The target is the Fe/B12 periplasmic-binding domain-containing protein from Chroogloeocystis siderophila.

Target sequence: MGKTCVPLNPQRVVTIDPFSLENVLAFGIQPVGVAASSDWLEDRDYLRDSLLNIETVGDFTQPSLEKILTLKPDLILGLTEDKKIYSQLMQIAPTILFDFASSGQWKDILMHNAETLGMTDVANQLMMAYSEALLKVE

Starting minibinder sequence: EEEEEEEEEEEEEIEEKLAKVVRKLAKAEKEYDEEFKNGDPDDRRFAFDLIESLAEILAELRRLMDLKQERRRQ

In silico complex, binder last:
Amino acid sequence: MGKTCVPLNPQRVVTIDPFSLENVLAFGIQPVGVAASSDWLEDRDYLRDSLLNIETVGDFTQPSLEKILTLKPDLILGLTEDKKIYSQLMQIAPTILFDFASSGQWKDILMHNAETLGMTDVANQLMMAYSEALLKVE
Amino acid sequence: EEEEEEEEEEEEEIEEKLAKVVRKLAKAEKEYDEEFKNGDPDDRRFAFDLIESLAEILAELRRLMDLKQERRRQ
Repeated sequence: MGKTCVPLNPQRVVTIDPFSLENVLAFGIQPVGVAASSDWLEDRDYLRDSLLNIETVGDFTQPSLEKILTLKPDLILGLTEDKKIYSQLMQIAPTILFDFASSGQWKDILMHNAETLGMTDVANQLMMAYSEALLKVE
Repeated sequence: EEEEEEEEEEEEEIEEKLAKVVRKLAKAEKEYDEEFKNGDPDDRRFAFDLIESLAEILAELRRLMDLKQERRRQ
């Protein structure tokens, strides 16, 4: 479900899962919409300064297609757990849903998101830093 | 000298927090792999909870790495 034709420089990204949200923020990109409840966002200090004035579009278990459509995104990022609504999401914008089949997938997904968003240099720096930190742990 | 010692203590605290977060990441990856092998593949709620935890761990790891880099420049 990640074989969608994507614009070369997405400007209006909607994320509908927590990992896609983290990737986009790690790349320094502000999403225009997040499928997360206001309570979920407020309970997470690490998001407070990053997502001020963000538009919520339902929550992670039940994204609001109507609100997503209203935001006119040019890219929607999510997980295959949202596959039931994939064709509906594609009617709104190019949509990529990732499959977490093993814990090792998060690194590949991060790099794929970086390629999609034109942020491979930032992503490579992040991966080097993560690898360096992991090597220090016994 | 006193300022240098305080900077050293702050860097050591950041390194300790960083090591704890990296251990949390390794534990979360292990739990994910075990649940994937032994769990119900249709249990969407459980998979979401694991992915959510991973995202939070990675966000904290990134925050600590940024803080470490900022303090080294000072």

Every structure and outcome here is a computer prediction about the interface, not a laboratory measurement.

Our first candidate makes three replacements in the binder: Y to M at position 32, A to R at 59 and M to W at 65. Y32, on the binder's first helix, lies against the target's F100, S102 and S103 and hydrogen bonds to the F100 backbone. On the second helix, A59 touches target Y46 and M65 touches target A129. Predicted binding is reduced, and no reliable pose emerges. Losing the aromatic ring or adding bulk could be responsible, but we cannot separate the two.

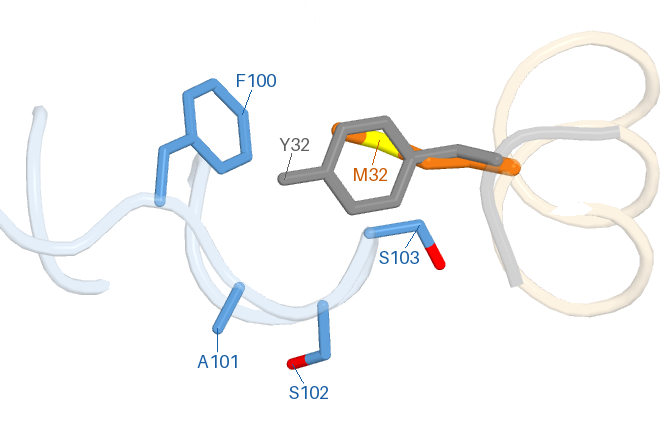
Y to M at position 32 beside target F100, A101, S102 and S103, with the old side chain gray, the new one orange and target residues blue. Dashes in these pictures mark polar contacts in a single prediction; the description keeps to bonds found in a majority of the models.

Back on the starting sequence, we try F to M at position 36, L to N at 58 and A to G at 59. F36 rests on target A101, L58 grazes target F19, E22 and W106, and A59 meets target Y46. Predicted binding is essentially unchanged. N58 settles against W106, while M36 and G59 hardly reach the target, suggesting that the old contacts contribute little. We keep the parent sequence.

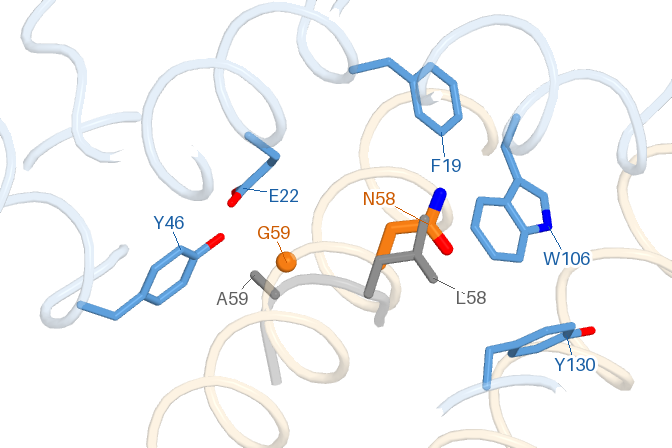
L to N at position 58 and A to G at 59, with target F19, E22, Y46, W106 and Y130.

Next come four replacements along the second helix: F to Y at position 48, I to L at 51, L to M at 54 and L to V at 61. The old residues contact, respectively, the target's F60, L79, F19 with W106, and Y130. The set is predicted to diminish binding, and the binder cannot be placed with confidence. Each change is chemically mild, but together they may distort the hydrophobic face.

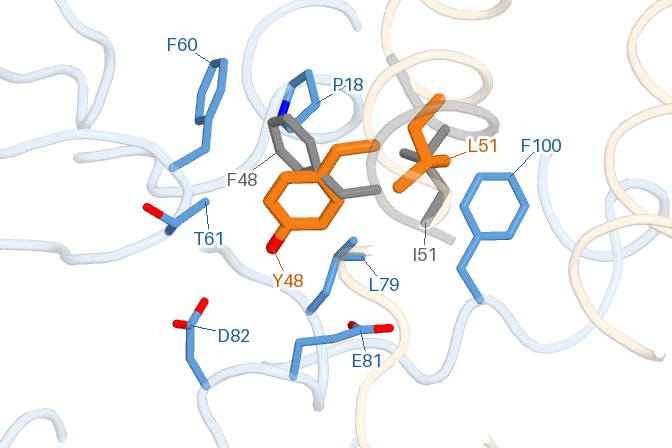
F to Y at position 48 and I to L at 51, with target P18, F60, L79 and F100 among the residues shown.

Now consider D to P at position 33, E to R at 52 and R to E at 62. D33 hydrogen bonds to target S103. E52 hydrogen bonds to target W40 and forms a salt bridge with target R44, while R62 pairs with target E22. This candidate is expected to hurt binding, and it yields no dependable pose. Both charge reversals would put like charges together, and proline tends to break helices, so any of the three could be at fault.

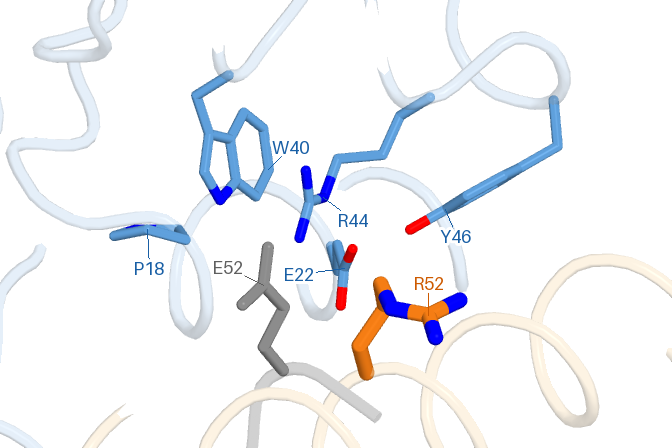
E to R at position 52, near target E22, W40, R44 and Y46.

The next candidate has one replacement, A to H at position 59, where alanine touches target Y46. It is predicted to be neutral. Histidine keeps that contact and adds packing and a backbone hydrogen bond with target E22, so there seems to be room here but little to gain. The parent sequence stays.

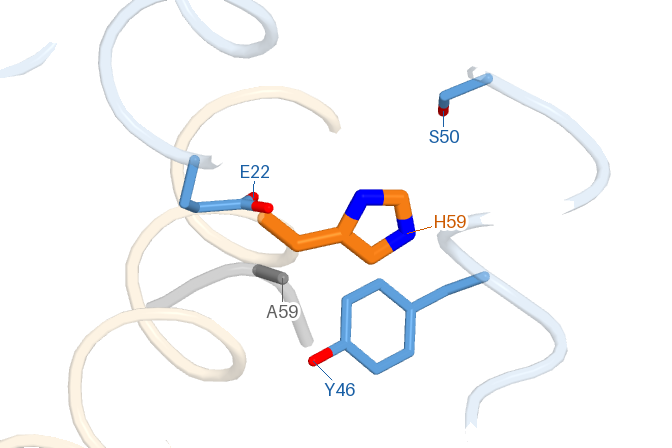
A to H at position 59, with target E22, Y46 and S50.

We turn to E to R at position 15, A to K at 19, E to D at 29 and L to I at 61. E15 makes a salt bridge with target K136, and A19 brushes target V137. E29 lies on target S103 and hydrogen bonds to target W106, while L61 meets target Y130. Predicted binding is sharply reduced, with no trustworthy pose. New positive charges near K136 may be repelled, and the shorter aspartate may fall short of W106.

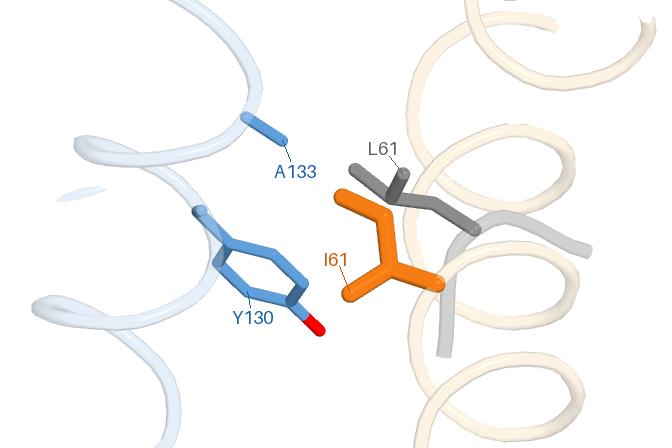
L to I at position 61, overlaid on the earlier pose, with target Y130 and A133.

On the first helix, we try L to F at position 25, E to Q at 29 and Y to W at 32. L25 and E29 both contact target W106, and Y32 covers the target loop from F100 to S103. Predicted binding is about the same. F25 still meets W106, Q29 keeps S103 but loses the hydrogen bond to W106, and W32 lies over A101, S102 and S103. Larger rings may offset the lost hydrogen bonds, but nothing is carried forward.

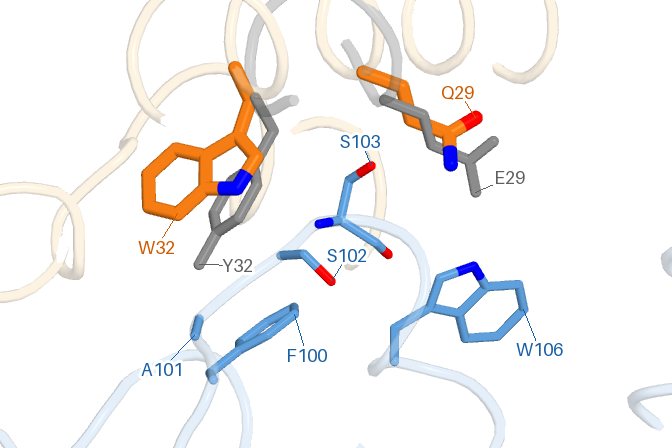
Y to W at position 32 and E to Q at 29, with target F100 through S103 and W106.

Take F to D at position 48, where the second helix puts a phenylalanine against target F60. This replacement is predicted to boost binding. The aspartate forms a salt bridge with target R44, and elsewhere binder L50 gains contact with target F19 and binder E29 gains a backbone hydrogen bond to S103. Pairing with the arginine is apparently worth more than the aromatic contact. This candidate becomes the parent sequence.

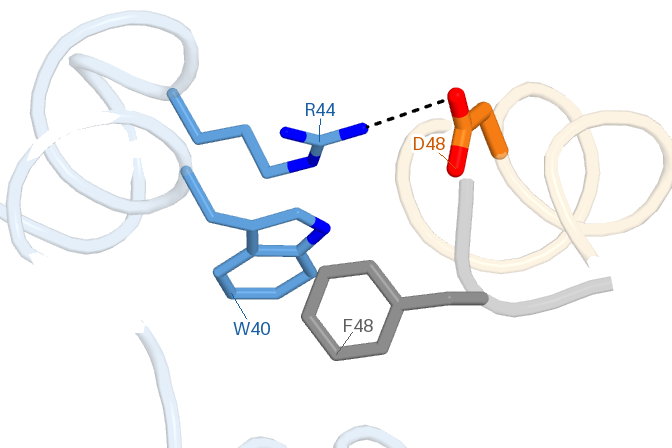
F to D at position 48, with target W40 and R44 and the old binder overlaid on the new pose.

From there we make E to D at position 52, L to F at 61, L to H at 64 and K to R at 68. In this parent sequence, E52 touches target Y46, L61 sits among target L126, A129 and Y130, L64 skims A129, and K68 pairs with target E132. The combination is predicted to be deleterious. D52 gains a salt bridge to R44 and a hydrogen bond to Y46, but F61 trades Y130 for Q125, and neither H64 nor R68 holds a steady contact. The bulky ring may be displacing this end of the helix.

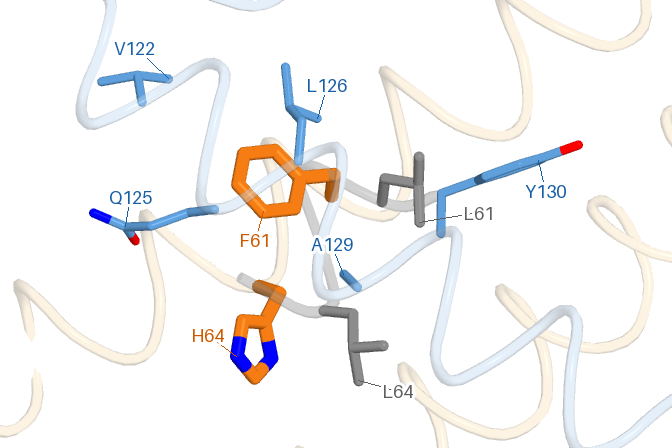
L to F at position 61 and L to H at 64, with target V122, Q125, L126, A129 and Y130.

Another candidate combines M to V at position 65, K to R at 68 and Q to A at 69. M65 lies on the target's V122, Q125 and L126, K68 pairs with its E132, and Q69 hydrogen bonds to its Q125. Predicted binding is reduced. The binder shifts: V65 touches L126 and A129, R68 only grazes E132, A69 has no stable partner, and the D48 salt bridge disappears. The shorter side chains may no longer hold the helix in position.

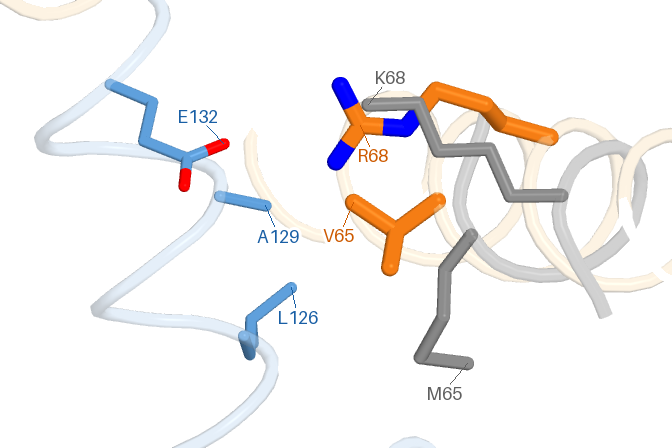
M to V at position 65 and K to R at 68, with target L126, A129 and E132 and the old binder overlaid on the new pose.

Now we try E to A at position 15, L to R at 25, L to F at 54 and R to Q at 62. E15 pairs with target K136, both leucines contact target W106, L54 also meets target F19, and R62 hydrogen bonds to the backbone of target A26. These replacements are predicted to diminish binding greatly, and no convincing pose remains. Charge and extra bulk around W106 are plausible causes, though neither is tested alone.

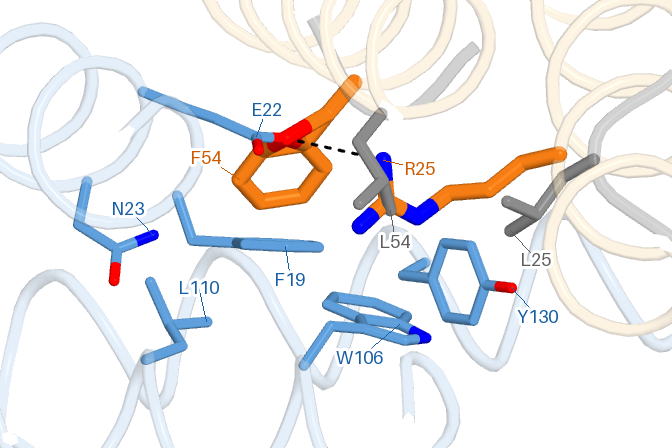
L to F at position 54 and L to R at 25, with target F19, E22, W106 and Y130 among the residues shown.

Next are V to Y at position 22, Y to F at 32, E to D at 52 and R to Y at 62. In order, the old residues contact the target's V137, F100 loop, Y46 and A26 backbone. The candidate is expected to hurt binding. Y22 spreads from target Y130 to V137, Y62 reaches W106 and L110, F32 stays on the loop, and D52 turns to W40. But the binder moves, D48 loses R44, and L54 leaves W106. The new tyrosines may gain their contacts at the expense of more useful ones.

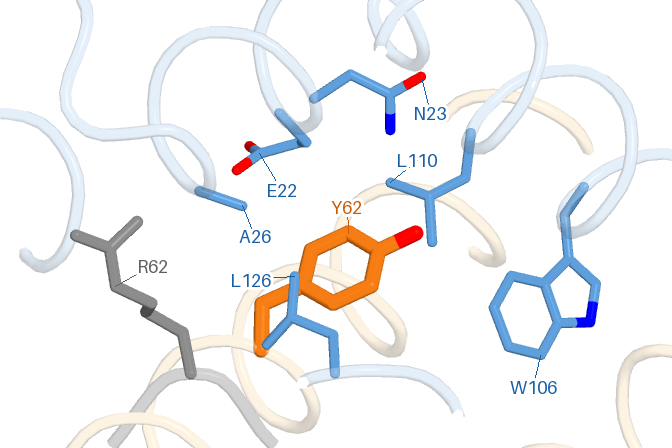
R to Y at position 62, with nearby target residues including E22, A26, W106 and L110 and the old binder overlaid on the new pose.

Consider A to V at position 19, I to V at 51, E to D at 52 and L to A at 61. A19 just reaches target V137, I51 rests on target P18 and F19, E52 touches target Y46, and L61 contacts target L126, A129 and Y130. Predicted binding is improved. V19 packs against A133, K136 and V137, V51 adds W40, D52 bonds with R44 and Y46, and A61 retains only L126. Binder E15 loses its salt bridge. Smaller side chains may let the second helix settle more snugly. D52 also appears in two weaker candidates, so the credit goes to the whole set, which becomes the parent sequence.

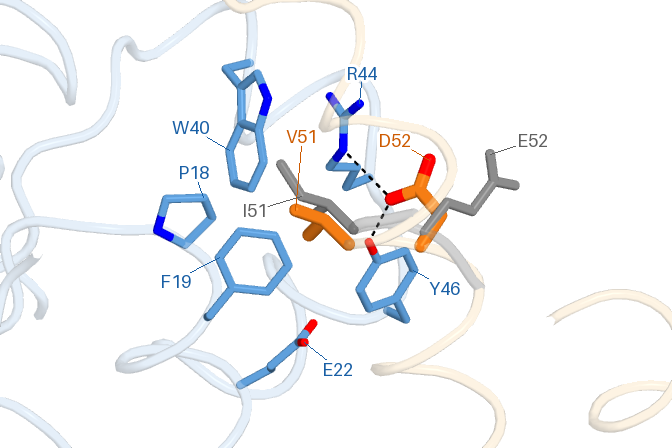
I to V at position 51 and E to D at 52, with target P18, F19, E22, W40, R44 and Y46.

To this we add F to Y at position 36, L to V at 54 and K to R at 68. F36 touches target A101, L54 lies against target F19 and W106, and K68 now scarcely reaches target E132. The trio is predicted to be beneficial. Y36 keeps A101, V54 meets target E22 and W106, and R68 forms a salt bridge with E132. Binder L50 and I57 also pick up target F100 and Y130, respectively, perhaps because valine allows a closer fit. R68 makes no such bridge in earlier candidates, so its value probably depends on its surroundings. All three are carried forward.

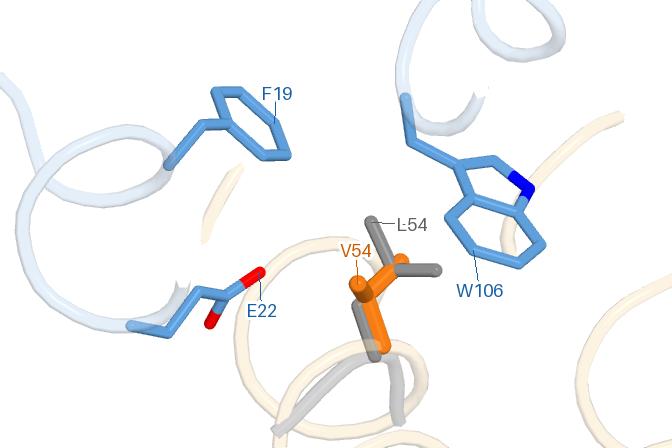
L to V at position 54, with target F19, E22 and W106.

We then try L to Y at position 25, A to L at 55, L to V at 58 and Q to R at 69. L25 contacts target W106, A55 sits against target E22 and Y46, L58 meets target E22, A26 and L110, and Q69 brushes target Q125. Predicted binding is greatly reduced. Y25 hydrogen bonds to W106, L55 extends to P18, F19 and W40, V58 gives up A26 and L110, and R69 stays marginal. The binder shifts, and E29 loses both S103 and W106. Leucine may act as a wedge where alanine fitted, though the other replacements could contribute.

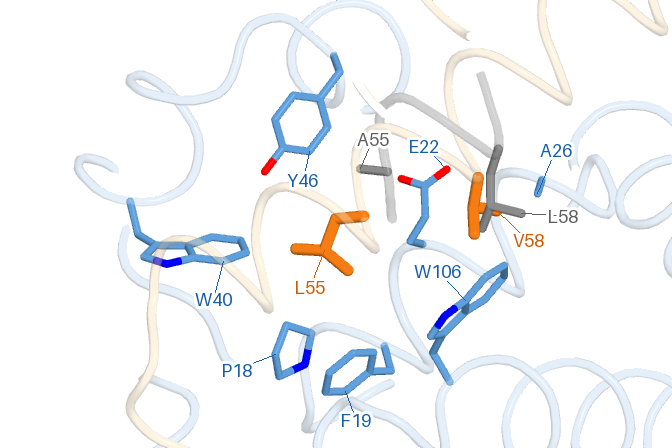
L to V at position 58 and A to L at 55, with target P18, E22, A26, W40 and Y46 among the residues shown.

Take E to S at position 1, R to K at 23 and A to F at 47. R23 touches target V137, while E1, at the chain's tip, and A47, on the second helix, have no stable target contact. This candidate is expected to help binding. S1 remains free and K23 keeps V137, but F47 packs against target P18, F19 and F100, and binder V54 now reaches F19 too. Filling that hydrophobic patch is the likeliest explanation, although F47 is not tested alone. We keep all three.

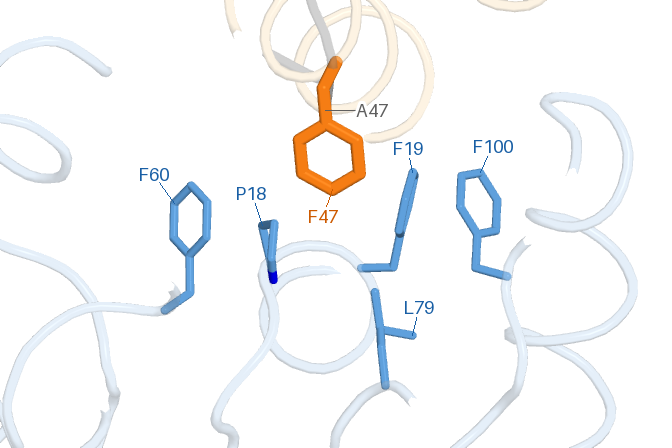
A to F at position 47, with target P18, F19, F60, L79 and F100.

That candidate is the best overall, with a confidently modelled interface and predicted binding far better than at the start.

Final sequence: SEEEEEEEEEEEEIEEKLVKVVKKLAKAEKEYDEEYKNGDPDDRRFFDDLVDSVAEILAEARRLMDLRQERRRQ

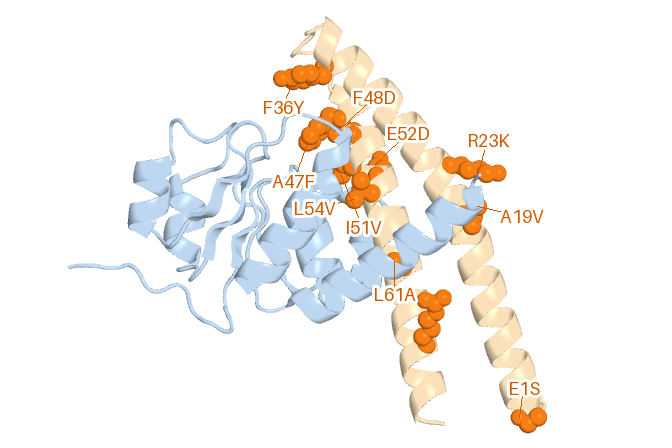
The whole final complex, with the target pale blue, the binder pale orange and side chains that differ from the start as orange spheres.

So what does this target want? The predictions favor a hydrophobic face over its P18, F19, F100 and W106, made from an aromatic ring at binder position 47, leucines at 25 and 50, and compact valines at 51 and 54. Beside that face, they favor aspartates at 48 and 52 to engage the target's R44, W40 and Y46. Only the aspartate at 48 improves predicted binding in a single-replacement test.

On the first helix, the favored design holds the target's F100 to W106 stretch with a ring at 32 and hydrogen-bonding side chains at 29 and 33, while aliphatic residues at 18, 19 and 22 cover the target helix from A129 to V137. Along the second helix, it has alanines at 55 and 61, leucine at 58, methionine at 65 and arginines at 62 and 68, the latter paired with target E132.

With the caution that these replacements come in groups, the predictions argue against like charges facing target R44, E22 or K136, a charge at 25, proline at 33, and extra bulk at 22, 54, 55 or 61. Above all, they favor new contacts that leave the binder's existing anchors in place.